The starting design is a 75-residue minibinder that lays its first two helices against hydroxymyristoyl-ACP dehydratase from Nitrospirota, an enzyme of fatty acid synthesis. Every structure and every verdict on binding here comes from computation, not measurement.

Target sequence: MNTIRREIAACMTDLTESNHVLTSHFTFPDDFVGFQGHFPARKILPGVCQIQCVRFMLERWSTRTVALKEIVGAKYFAPIVPSEQVTCTCKEVRDTSEIFVLKAVLTKGEQKISEIKLKVRFVENNAEQ

Starting binder: MKRVKEIIKLVIDFIEENGIEDIKSVKILLRISFDDPELQKELEKLIKALNKFYRESPEYFVIEFILYLEKILKQ

Predicted structure:
Amino acid sequence: MNTIRREIAACMTDLTESNHVLTSHFTFPDDFVGFQGHFPARKILPGVCQIQCVRFMLERWSTRTVALKEIVGAKYFAPIVPSEQVTCTCKEVRDTSEIFVLKAVLTKGEQKISEIKLKVRFVENNAEQ
Amino acid sequence: MKRVKEIIKLVIDFIEENGIEDIKSVKILLRISFDDPELQKELEKLIKALNKFYRESPEYFVIEFILYLEKILKQ
């Protein structure tokens, strides 16, 4: 059992897909696992949690497990804090069992938060058991 | 530092769950997770340790790095 997956699932809304682009929204409560150990006035979401959001979007959309093969790149522009809604847009998503590369962009309104590039593969046997 | 340890827990879980094996991905994961001026000194220590484990054993460096991180959590 993976606690971070359950916590991220509770933060995600409005997962949609159009023309190989996935879009979803995330709002992280003050007590989200990614803020543990932070002072109340300076809670900033660690970048590993942003990658987990991308993985979870792919898993929910595909109903498969995502095998992450490589973190190709990541750029960080602004922090994510509690209670603010962020949007994650995954481009170049493929419905395939072969390896592919996608680009995820996280934004808050018009402000860019981060860009993440991942090499991934879907694992065939990710059905809920 | 309490914040550093909590980030390390998240990093360990991520590496183990995804089976990350390449040193570049681990470095990117560390850089974005410790992207805060207050954490830069800790990040540099982690990168140095990672590079050392890779030089010593490219096939087992991830396992050695995870064990190193787990020692930090127990301190």

The binder's Leu10, Phe14, Ile28, Leu29 and Ile32 cover a largely nonpolar patch around the target's Val48, Ile51 and Ile71. Polar contacts surround it. Binder Arg3 meets the target loop at Gly37 and His38, binder Glu17 pairs with target Arg5 and Arg55, and binder Ser25 and Ser33 hydrogen-bond to the target's backbone. Each step makes one or more swaps in the running best, initially this design.

The first step, Lys2Leu + Ile28Leu + Ser33Tyr, is expected to hurt badly. The complex cannot be modelled reliably, so there are no new contacts to read. Ser33 had bonded to the backbone of target Val48, where a tyrosine ring may not fit, but any of the swaps could be responsible.

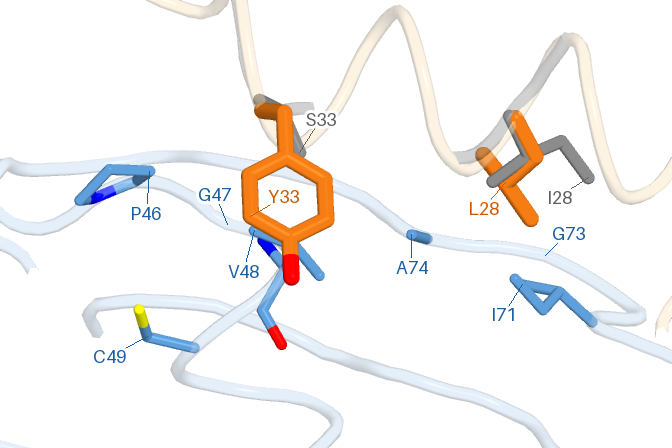
Ile28Leu and Ser33Tyr overlaid on the earlier pose near target Val48 and Ile71, with old side chains gray, new ones orange and target residues blue. Throughout, dashed lines are the polar contacts of just the one model drawn; some don't hold up in repeat predictions, and the text doesn't count them.

Phe14Tyr is also expected to hurt severely, leaving no dependable binding arrangement. The phenylalanine lay against target Val48, Ile51, Gln52 and Arg55. Tyrosine adds only a hydroxyl, which suggests that this spot lacks either the room or a partner for it.

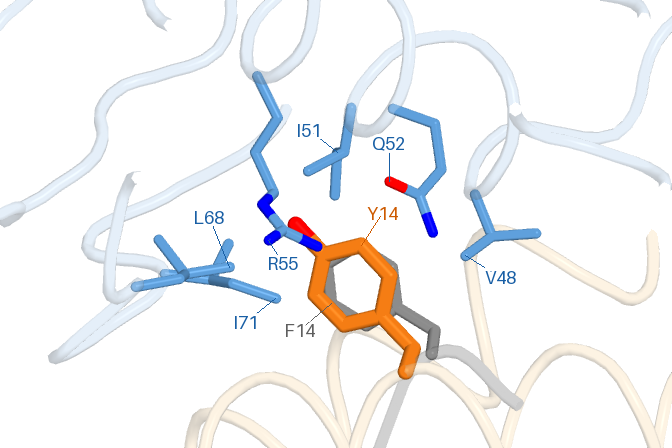
Phe14Tyr among target Val48, Ile51, Gln52 and Arg55.

Asn18Thr is expected to help. Threonine gives up a hydrogen bond to target Arg55 but stays against that residue and Leu68, while binder Phe14 gains contact with target Leu68 and Ile71. Closer nonpolar packing may be worth more than the lost bond. This becomes the running best.

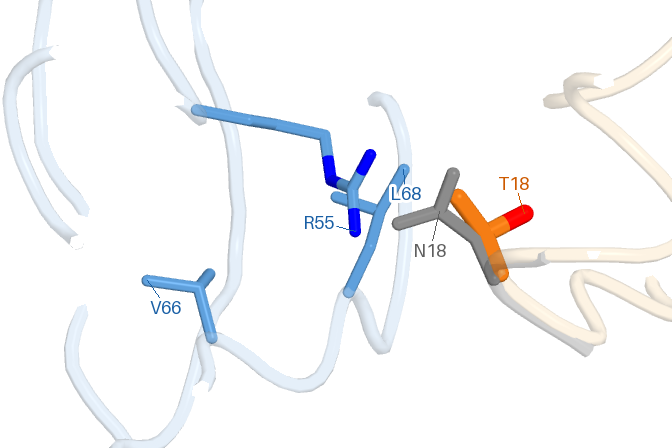
Asn18Thr beside target Arg55, Val66 and Leu68.

Next comes Ile8Met + Phe14Leu, which is expected to help and is carried forward. Position 8 has no consistent contact with the target before or after. Leu14 keeps target Val48, Ile51 and Gln52 but no longer reaches Arg55, Leu68 or Ile71, and binder Glu17 loses its salt bridge to target Arg5. Leucine may fit more comfortably, but these losses do not explain the gain, and neither swap is tested alone.

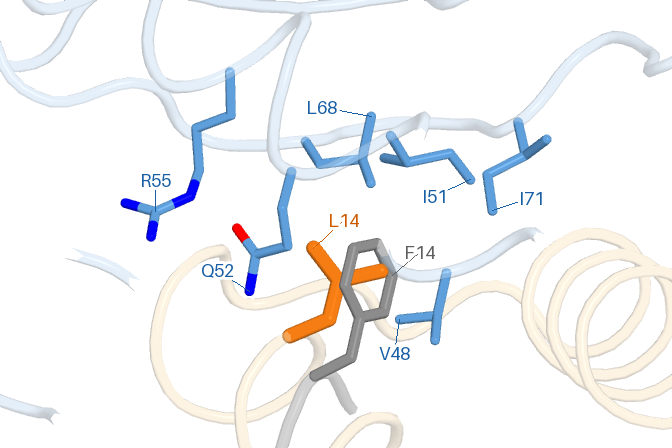
Phe14Leu facing target Val48, Ile51 and Gln52.

Arg3Gln + Asp13Pro + Glu17Tyr is expected to hurt greatly, and no trustworthy complex emerges. Arg3 had hydrogen-bonded to target His38, and Glu17 had engaged target Asn2 and Arg55. Both side chains are replaced at once, while proline probably disrupts the first helix.

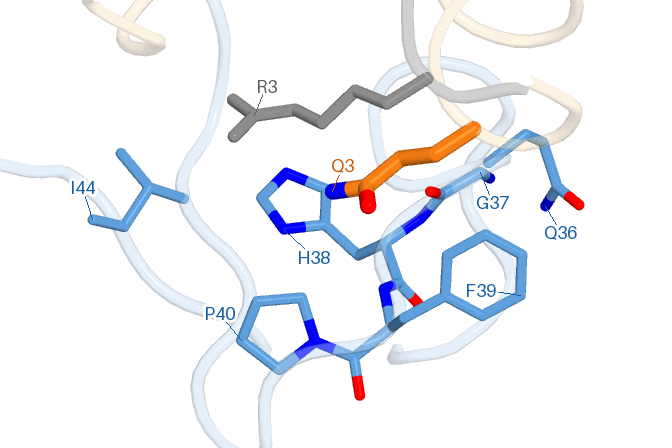
Arg3Gln overlaid on the earlier pose by target Gln36, Gly37 and His38.

On its own, Glu6Tyr is expected to hurt. Glutamate touched target Gln36; tyrosine keeps that contact, adds Val33 and Gly34, and bonds to the Val33 backbone. The contacts do not account for the decline, a reminder that touching more need not mean fitting better.

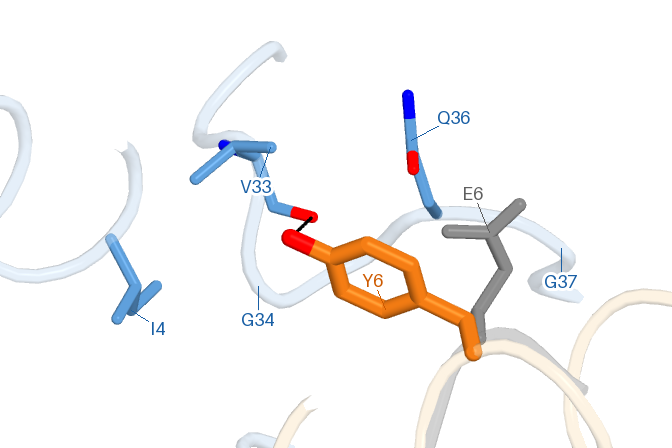
Glu6Tyr near target Val33, Gly34 and Gln36.

With Glu6Arg + Leu10Phe + Ser25Glu, the change is expected to hurt heavily, and the binder's placement becomes uncertain. Leu10 had nestled among target Ile4, Val33 and Val48, Ser25 against Glu70 and Ile71, and Glu6 against Gln36. Crowding at position 10 and charge repulsion at 25 are both plausible causes.

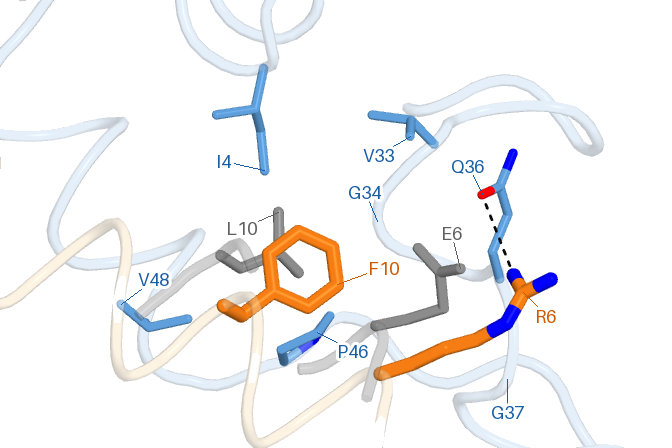
Leu10Phe and Glu6Arg near target Ile4, Val33, Gln36 and Val48.

Val11Ile + Asp13Glu is expected to make little difference. Both old side chains only grazed the target. The longer ones reach it, Ile11 at Val48 and Glu13 at Ile4, yet bring no clear benefit, so the running best stays.

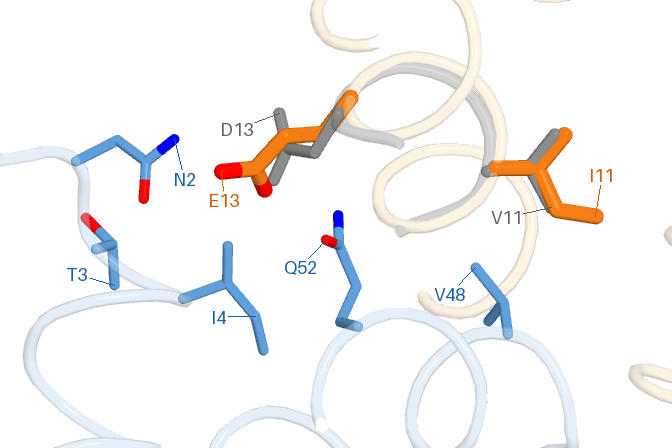
Asp13Glu and Val11Ile by target Ile4 and Val48.

Leu10Asn + Leu14Phe is expected to hurt a great deal. Asn10 loses the leucine's hold on target Ile4, Val33 and Val48, and binder Arg3 and Glu6 slip from their places on the target loop. Phe14 regains target Leu68 and Ile71. Since earlier designs tolerated that ring, the likelier culprit is a polar amide on a greasy surface.

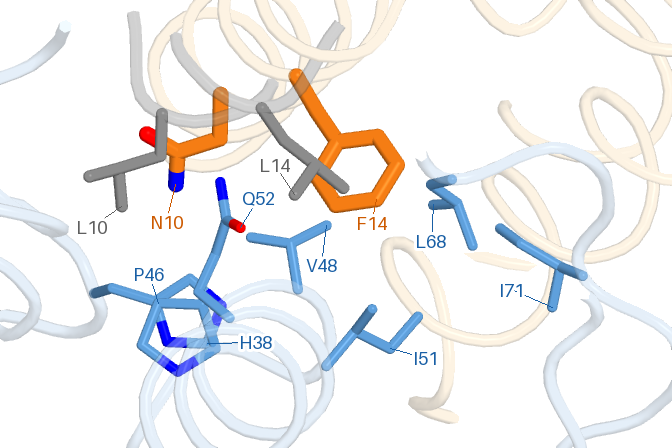
Leu14Phe and Leu10Asn around target Pro46, Val48 and Ile51.

Asp13Met + Glu17Thr is expected to hurt sharply and yields no credible pose. Asp13 hardly met the target, whereas Glu17 bonded to its Asn2 and Arg55. A short, neutral threonine cannot form a salt bridge, which may explain the result, though methionine could contribute.

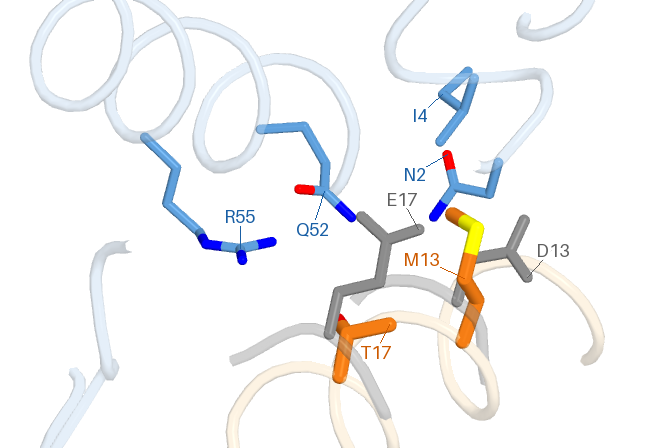
Glu17Thr and Asp13Met near target Asn2, Gln52 and Arg55.

The combination Glu6Tyr + Glu17Asp + Leu73Ile is expected to hurt considerably. Asp17 preserves the links to target Asn2 and Arg55, Tyr6 rests on target Gln36 and Gly37, and binder position 73 stays off the interface. Tyr6 was already unfavorable alone, but the contacts leave the size of this drop unexplained.

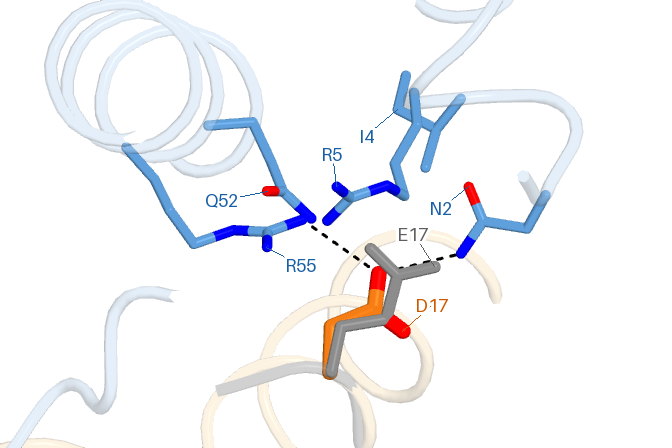
Glu17Asp with target Asn2, Arg5 and Arg55.

Glu17Gln + Asp22Ala is expected to hurt markedly. Ala22 removes a negative charge near target Glu70 and rests against it, which looks sensible. Gln17, however, loses both the Asn2 hydrogen bond and the Arg55 salt bridge, and binder Leu14 leaves target Val48. Losing the charge at 17 may outweigh any relief at 22.

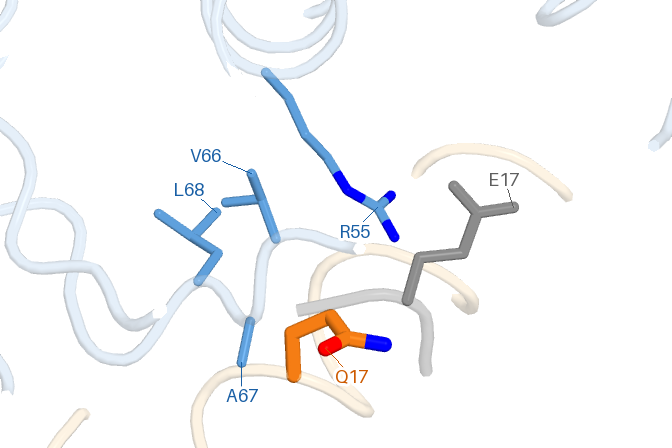
Glu17Gln near target Arg55 and Leu68, with the old binder overlaid on the new pose.

For Lys24Met + Ser25Ala the forecast is that it hurts badly, with no well-defined complex. Lys24 only brushed target Val72, but Ser25 bonded to the backbone of target Ile71. Alanine lacks the hydroxyl for that bond, making it the stronger suspect.

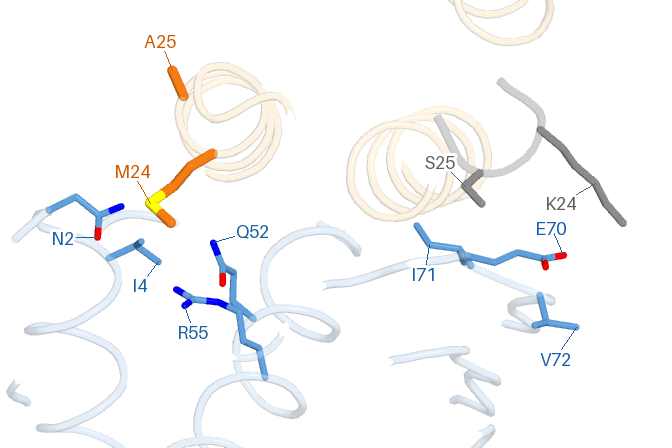
Lys24Met and Ser25Ala overlaid on the earlier pose, with target Glu70, Ile71 and Val72.

Lys2Tyr + Arg3Gly + Glu17Ala is expected to hurt substantially. The binder shifts: Tyr2 only skims target Gln36, and Gly3 trades the arginine's contacts for a backbone bond to that residue. Ala17 cannot pair with target Arg55, and binder Leu14 loses target Val48 and Gln52. Removing polar anchors from both ends of the helix probably lets it slide.

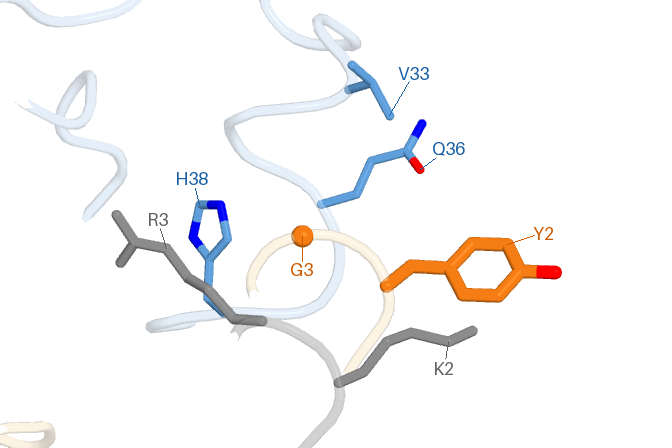
Arg3Gly and Lys2Tyr by target Gln36 and His38, with the old binder overlaid on the new pose.

Arg3Lys + Lys24Arg + Ser33Gln is expected to hurt severely, and the binder finds no convincing position. Positions 3 and 24 keep their charge, but lysine offers the target loop fewer hydrogen-bond donors than arginine. Glutamine may also be too long for the serine's place against target Val48. The effects cannot be separated.

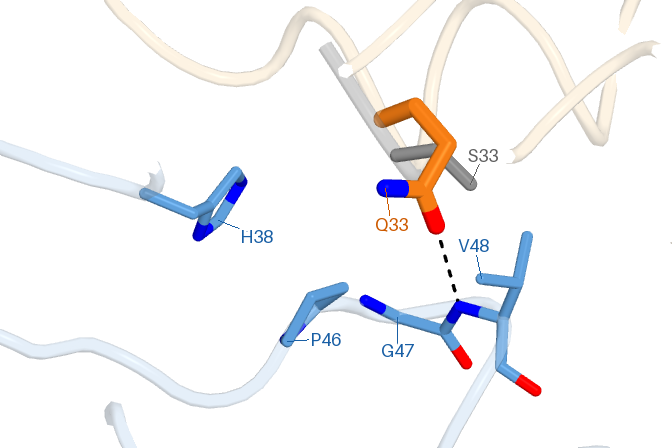
Ser33Gln beside target Pro46, Gly47 and Val48.

Lys2Thr + Asp13Glu + Ile20Leu is expected to help, and it becomes the running best. Thr2 has less contact with target Gly37 than lysine did. Glu13 rests on target Ile4 and bonds to the backbone of Thr3 and Ile4, while Leu20 extends its position's reach from target Leu68 to Ile71. Both gains could matter, although Asp13Glu brought no net benefit alongside Val11Ile.

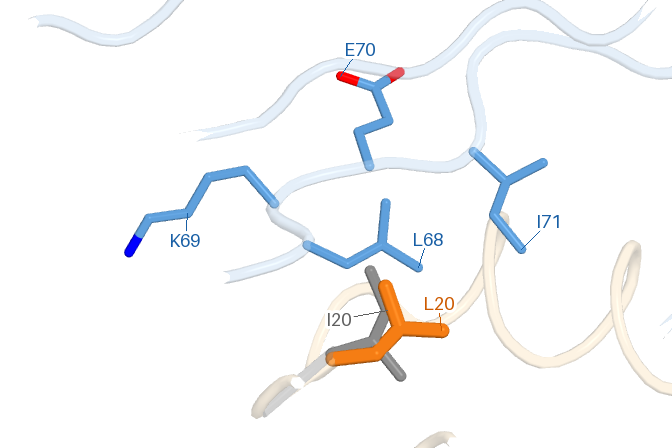
Ile20Leu against target Leu68 and Ile71.

Ser25Glu + Ile28Asn + Leu29Asn is expected to hurt greatly, with no reliable pose. All three original residues lay against target Ile71, and Leu29 also touched Val48. Two amides now replace nonpolar side chains and an acid lands near target Glu70, probably spoiling this face of the second helix.

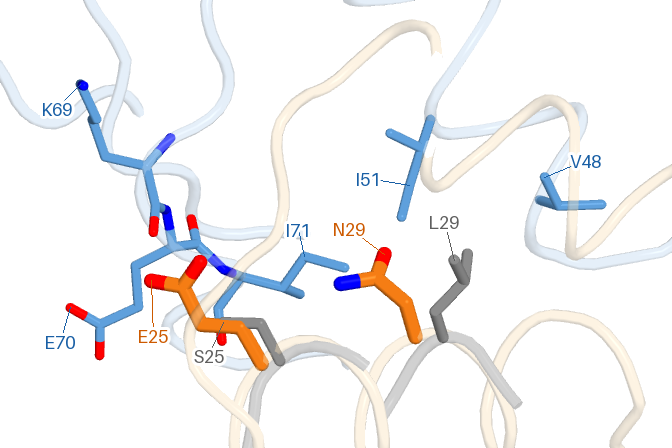
Leu29Asn and Ser25Glu overlaid on the earlier pose near target Val48, Glu70 and Ile71.

The best design overall carries Lys2Thr + Ile8Met + Asp13Glu + Phe14Leu + Asn18Thr + Ile20Leu. Its interface is modelled with confidence, and it is predicted to bind far better than the start.

Final binder: MTRVKEIMKLVIELIEETGLEDIKSVKILLRISFDDPELQKELEKLIKALNKFYRESPEYFVIEFILYLEKILKQ

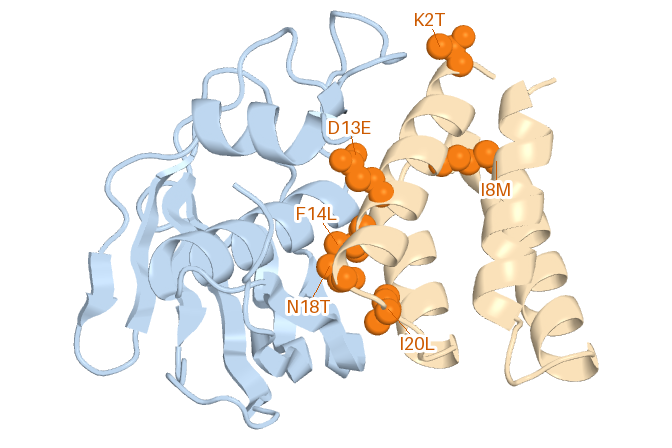
The final complex, with the target pale blue, the binder pale orange and side chains that differ from the start as orange spheres.

For this target, the predictions favor a center of aliphatic side chains: binder leucines at 10, 14, 20 and 29 and isoleucines at 28 and 32, covering target Val48, Ile51, Leu68 and Ile71. At its edge, Thr18 is preferred to asparagine.

Around that center they favor specific polar groups, though this evidence comes from combined swaps. Binder Arg3 ends up bonding to the backbone of target Gly34, Gln36 and Ile44, Glu13 to that of Thr3 and Ile4, and the small Ser25 and Ser33 to that of Ile71 and Val48. Binder Glu17 pairs with target Arg55, and the untested Asp36 with Arg42. Every variant replacing Arg3, Glu17, Ser25 or Ser33 is predicted to fare much worse.

The clearest things to avoid are tyrosines at binder positions 6 and 14, each unfavorable alone. The predictions also argue, less directly, against polar side chains in the nonpolar center and proline within the first helix.